# A minibinder against Sphingomonas ParE

The starting design is a 63-residue minibinder modelled with three strands lying against ParE, a plasmid stabilization system protein from Sphingomonas.

Target sequence: MPRLIWSPAALDDLDAIDAYFLEHDVPASNVFRALDRVAHRLLDYPRLGRALSEPFRVMGVRGTDYILIYRLRDEGVEIVRIRHGREDWLGQVEAEL

Starting design: MRQPTPEETERLKRRAVRDAGIRPRDVKYIVASAIYADDGGAVLLVWVVLKDGQLRMAFYDLN

Co-folded model of the target and the binder:
Amino acid sequence: MPRLIWSPAALDDLDAIDAYFLEHDVPASNVFRALDRVAHRLLDYPRLGRALSEPFRVMGVRGTDYILIYRLRDEGVEIVRIRHGREDWLGQVEAEL
Amino acid sequence: MRQPTPEETERLKRRAVRDAGIRPRDVKYIVASAIYADDGGAVLLVWVVLKDGQLRMAFYDLN
């Protein structure tokens, strides 16, 4: 049975997003619901996102400015990072990963 | 934004585990965060982190 795994870095990204919404007094529940929904869709459709750099793929979170960076694993799908959708992160992520 | 009491928070953490059908021994830790809904109300976001790296999110109105 494939599993949806969240890396330690992705958990840190969730914490940072939460802190951002609190700091800026922004409604957050729809954003977290969308993150959860899209992450679970990747279990059903692992190649739904576009290839980034092996082994990583990216998937936009519909209705938000966030993207999921993920990879296919033997045990399922691993969410590696959650980033705000800006093109400059692409080079950064490839260097960091 | 309304904040949950410590007692209310612990109750909702246990509820999130039960509602997700998660065995308590599989839980690594649980985070709870009060967040805004679009209508200005408060929601408790609970994310249950499992020992195998899985995560389950739950959302509870705090009104």

Every structure here, and every gain, loss or tie in binding, is a computational estimate rather than a measurement.

On binder strand 1, Y36 forms backbone hydrogen bonds with target A28 and S29, and on strand 3, G53 does the same with target W6. Between these anchors, binder L45, W47, L55, M57 and F59 cover a hydrophobic surface built around target W6, L14 and F32. Polar contacts complete the site: binder S33 and D38 hydrogen-bond to target D18 and N30 respectively, and binder D52 forms a salt bridge with target R3.

Each candidate carries one substitution and is compared with its parent, the best design up to that point.

## Strand 3, from target W6 to F32

Versus the parent, G53→I is predicted to bind about equally well. The isoleucine keeps glycine's backbone hydrogen bond to target W6 and adds a contact with target I5, while binder M57 picks up target F32. The extra packing brings no clear benefit, and G53 stays.

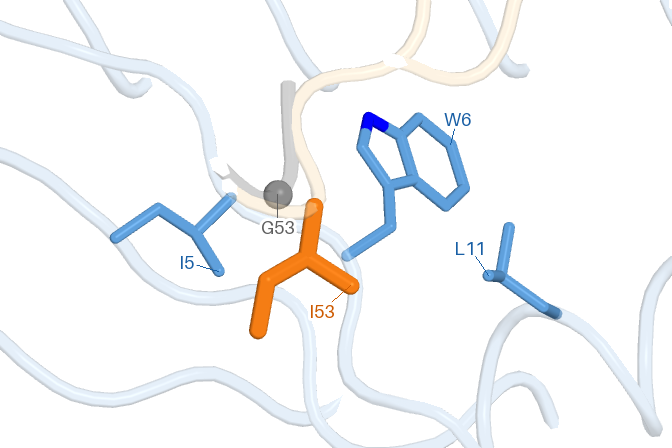
G53→I beside target I5, W6 and L11, with the old side chain in gray, the new one in orange and target residues in blue. In every panel, a dashed line is a polar contact in that particular model; the text follows the consensus of the predictions, so the two can differ.

For the binder carrying L55→F, the modelled association is strongly disfavored relative to the parent. Leucine rests against target W6, whereas the phenylalanine candidate cannot be placed reliably on the target. A larger, rigid ring may not fit beside the tryptophan, and L55 is kept.

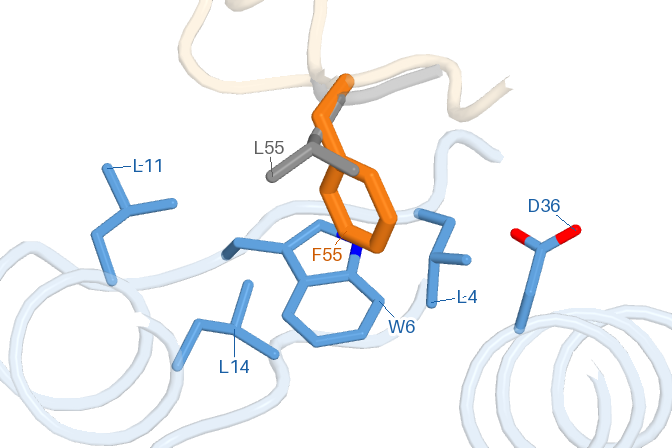
L55→F overlaid on the parent's pose, with target L4, W6, L11, L14 and D36.

As far as predicted binding goes, F59→W is highly detrimental. The parent's phenylalanine lies against target F32 and R33, and with tryptophan no dependable binding arrangement emerges. Aromatic character alone is apparently not enough, perhaps because the indole is too large for the space. The parent is unchanged.

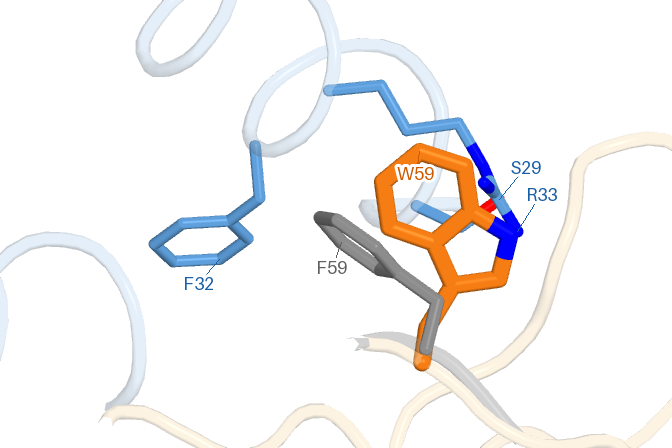
F59→W overlaid on the parent's pose, with target S29, F32 and R33.

## Around target A28 to R33

Compared with the parent, I35→L is predicted to bind better. Isoleucine touches target A28 and S29; leucine keeps both and also reaches target F32, as binder M57 now does too. Moving the branch point one carbon farther from the backbone probably lets the side chain fit more closely against the ring. L35 is carried forward.

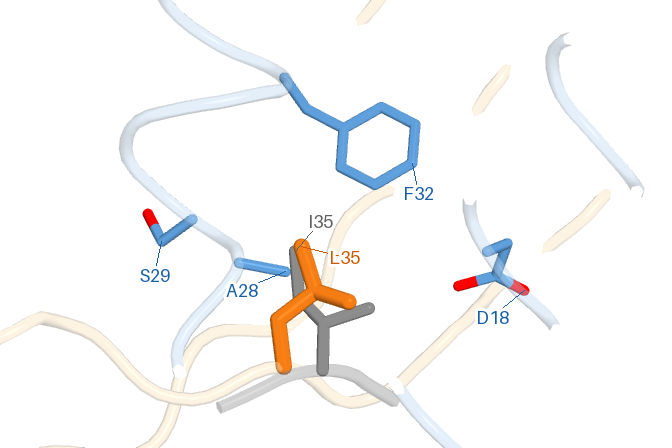
I35→L with target D18, A28, S29 and F32.

With D38→A, the computed association is heavily disfavored relative to the new parent. The aspartate, in a binder loop, hydrogen-bonds to target N30. Alanine's methyl group cannot do so, and the candidate has no well-defined position on the target. This suggests that the polar contact helps hold the binder in place, and D38 is retained.

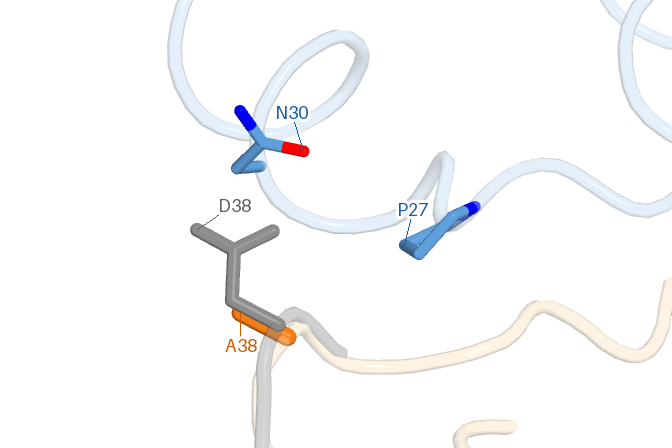
D38→A with target P27 and N30.

For predicted binding, F59→L is very detrimental. The phenyl ring that meets target F32 and R33 is gone, and the model of the complex becomes uncertain. Leucine is still hydrophobic, but it probably lacks the reach and flat face that suit an aromatic ring and an arginine as neighbors. F59 stays.

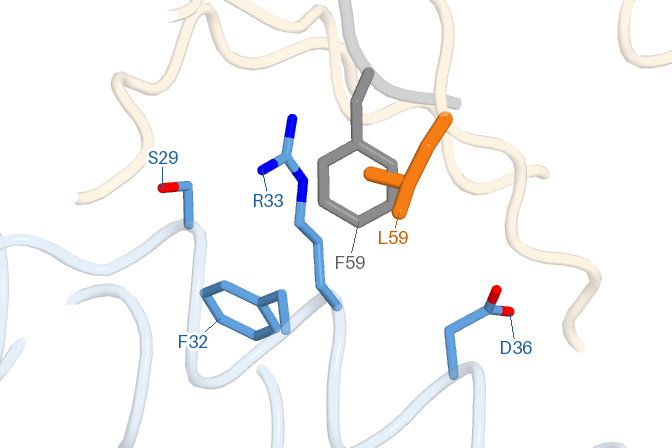
F59→L with target S29, F32, R33 and D36.

Against the parent, L35→V is expected to bind far worse. Leucine spans target A28, S29 and F32, while the valine candidate yields no trustworthy set of contacts. Valine branches next to the backbone like the original isoleucine and is shorter still, so the order of the three is consistent with a need for reach. L35 remains.

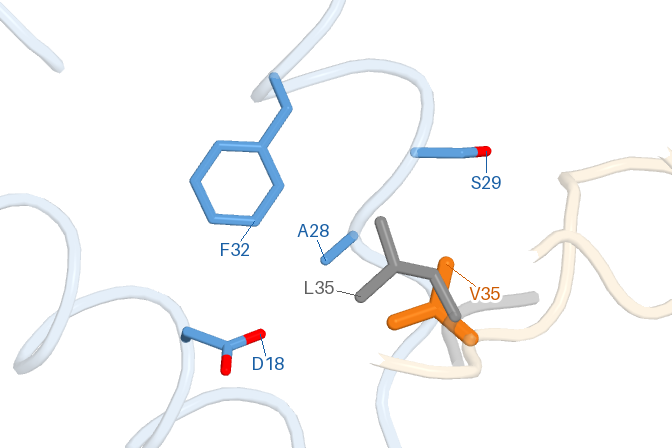
L35→V with target D18, A28, S29 and F32.

For the candidate with F59→Q, association is predicted to be much less favorable than for the parent. The ring's contacts with target F32 and R33 give way to a complex too uncertain to interpret. A flexible, polar amide is likely a poor cover for target F32, and the substitution is dropped.

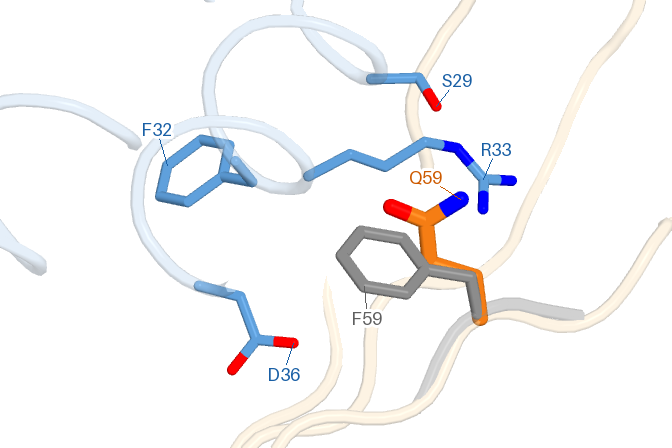
F59→Q overlaid on the parent's pose, with target S29, F32, R33 and D36.

## The edges at target P27 and R3

In terms of modelled binding, Y36→M is beneficial. In the parent, tyrosine lies along the target loop at D25, V26 and P27 and hydrogen-bonds to the backbone of D25 and V26. Methionine gives up those bonds and the D25 contact, but still touches V26 and P27 and keeps the backbone pairing with target A28 and S29. The contacts alone do not explain the gain, though a flexible chain may settle against the loop more easily than a ring. M36 joins L35 in the parent.

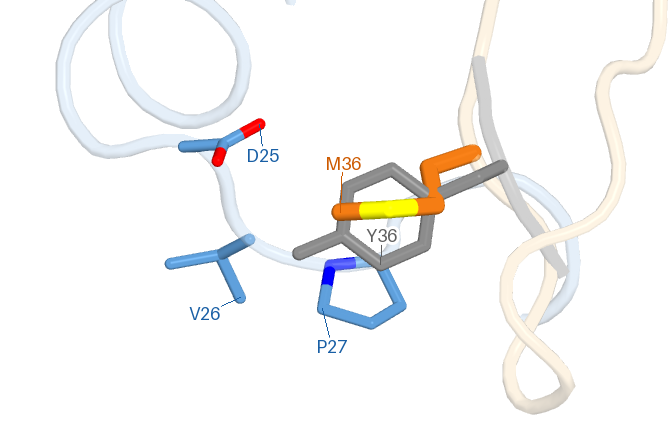
Y36→M with target D25, V26 and P27.

Versus this parent, Q54→F is computed to bind far worse. Glutamine on strand 3 sits against target R3, and with phenylalanine the binder's placement becomes unreliable. A bulky nonpolar group may be ill suited to this charged edge of the site, so Q54 is kept.

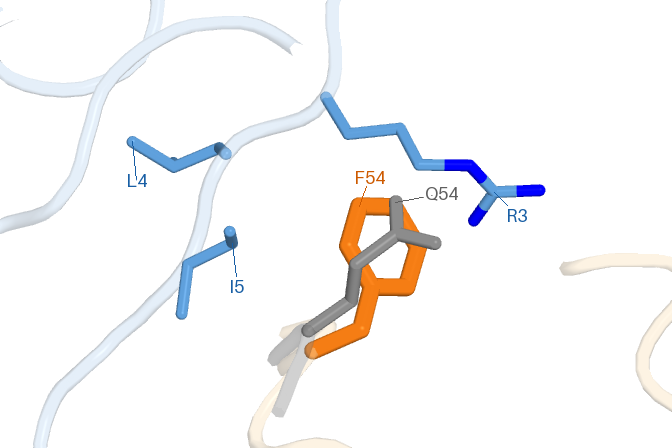
Q54→F with target R3, L4 and I5.

## Strand 2 and the target helix at L14

For the binder carrying W47→R, the predicted association is strongly favored over the parent. Tryptophan contacts target L14, D15 and F32. Arginine loses F32 but still lies against L14, and it forms salt bridges with target D15 and D18.

These aspartates sit about a helical turn apart, forming an acidic patch beside the leucine. Arginine plausibly suits both features, offering its aliphatic stem to the leucine and its positive tip to the carboxylates, whose charge tryptophan cannot balance. R47 is carried forward with L35 and M36.

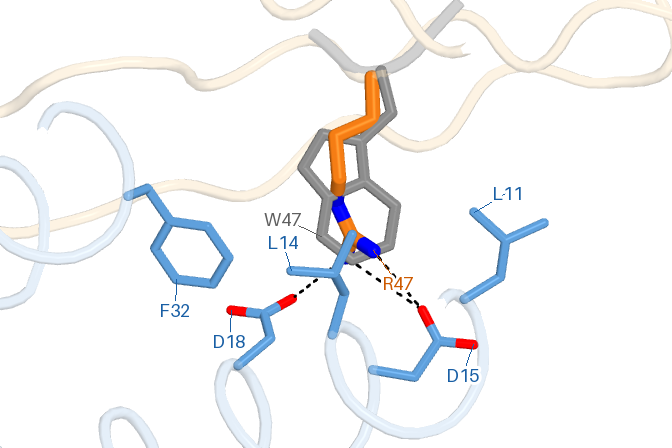
W47→R with target L11, L14, D15, D18 and F32.

## Strand 3, from target R3 to D36

As far as computed binding goes, Q54→E is essentially neutral. Glutamate is close to glutamine in size and rests against target R3 as glutamine does. Despite the opposite charges, no salt bridge forms between them in the model. The parent keeps Q54.

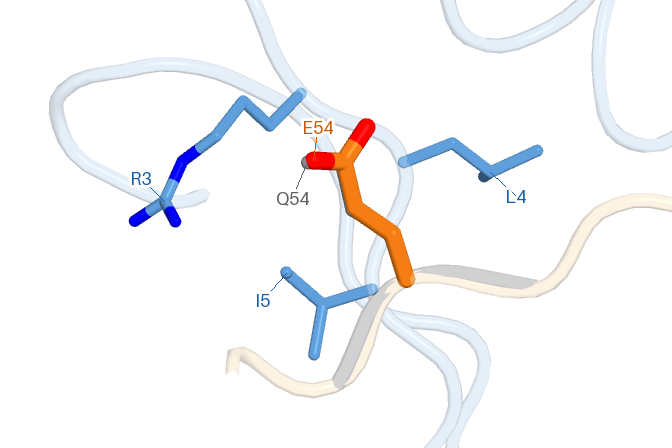
Q54→E with target R3, L4 and I5.

Relative to the parent, Q54→L is predicted to bind worse. Leucine preserves the contact with target R3, but farther along the strand binder M57 loses touch with target F32. Taken with the phenylalanine and glutamate candidates, this suggests that position 54 prefers a polar side chain to a hydrophobic one. Leucine is not adopted.

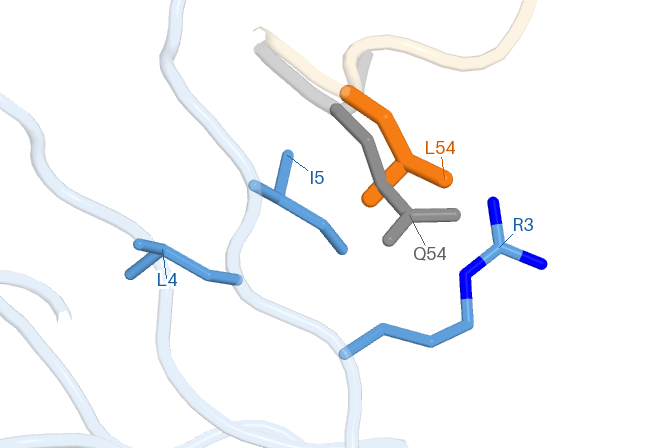
Q54→L with target R3, L4 and I5.

With M57→W, the modelled association is strongly disfavored relative to the parent. Methionine fits among target L14, F32 and D36, and tryptophan touches all of these and target W6 as well. No lost contact accounts for the drop. One possibility is that the rigid indole crowds a space to which methionine can adapt. M57 stays.

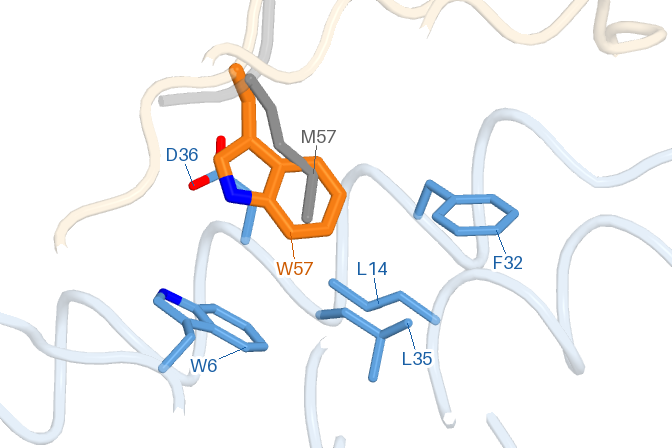
M57→W with the target's W6, L14, F32, L35 and D36.

## The target loop at D25 and the following helix

For expected binding, M36→K is about neutral. Lysine keeps the contact with target P27 and the backbone pairing with A28 and S29. It trades methionine's contact with target V26 for a salt bridge to D25 and a hydrogen bond to that residue's backbone. The new polar interactions may only offset the lost packing and the cost of shedding water from the charges. M36 is retained.

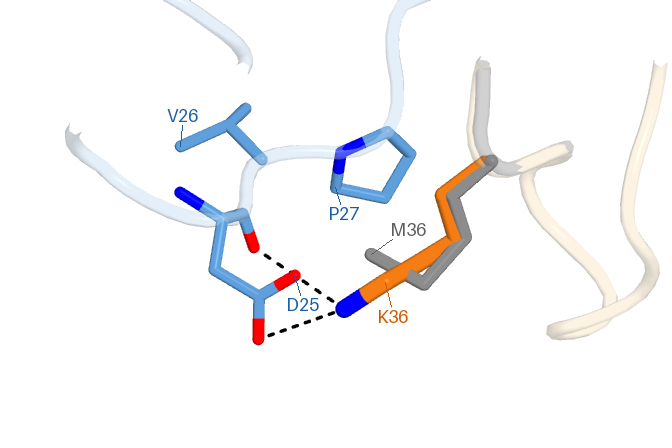
M36→K with target D25, V26 and P27.

Versus the parent, F59→D is predicted to bind worse. Aspartate replaces the packing against target F32 and R33 with a salt bridge to R33. Contacts on strand 1 also shift: binder L35 gains target L22 and loses S29, and binder M36 gains target D25. The charge pair seems to make up only part of what the phenyl ring provides, and F59 is kept.

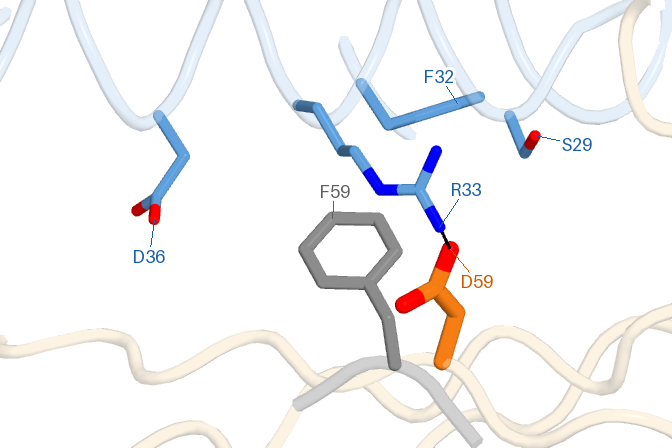
F59→D with target S29, F32, R33 and D36.

## The whole interface

The best design overall carries I35→L/Y36→M/W47→R. It is predicted to bind far better than the starting design, and its interface is modelled with confidence.

Final design: MRQPTPEETERLKRRAVRDAGIRPRDVKYIVASALMADDGGAVLLVRVVLKDGQLRMAFYDLN

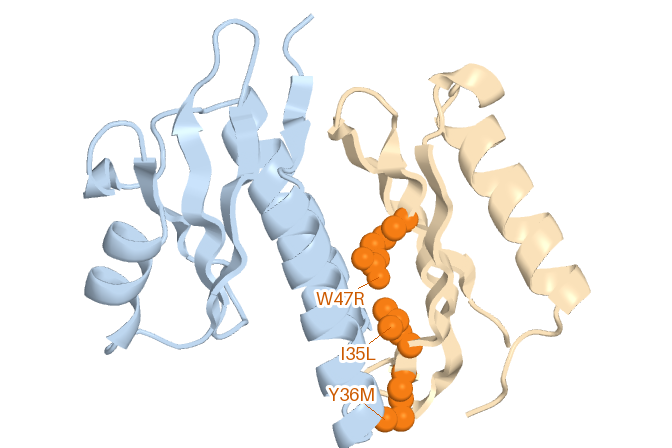
The whole final complex, with the target in pale blue, the binder in pale orange and the side chains of I35→L/Y36→M/W47→R as orange spheres.

The predictions favor a binder that surrounds target F32 with well-fitted hydrophobic side chains: leucine at 35, methionine at 57 and phenylalanine at 59, with leucine at 55 against target W6. Binder V43, L45 and V49 add packing, and S33 and D52 add polar contacts, but no candidate tests these positions.

Around that core, the predictions favor arginine at binder position 47 to meet target D15 and D18, aspartate at 38 for target N30, and glutamine or glutamate at 54 beside target R3. Binder positions 36 and 53 hold the target through their backbones and allow some choice: a long, flexible methionine or lysine at 36, and glycine or isoleucine at 53.

The changes to avoid, by the same predictions, are bulkier aromatics at 55, 57 and 59, hydrophobic residues at 54, a short β-branched residue at 35, loss of the hydrogen-bonding side chain at 38, and replacement of the ring at 59 with an aliphatic, polar or acidic group.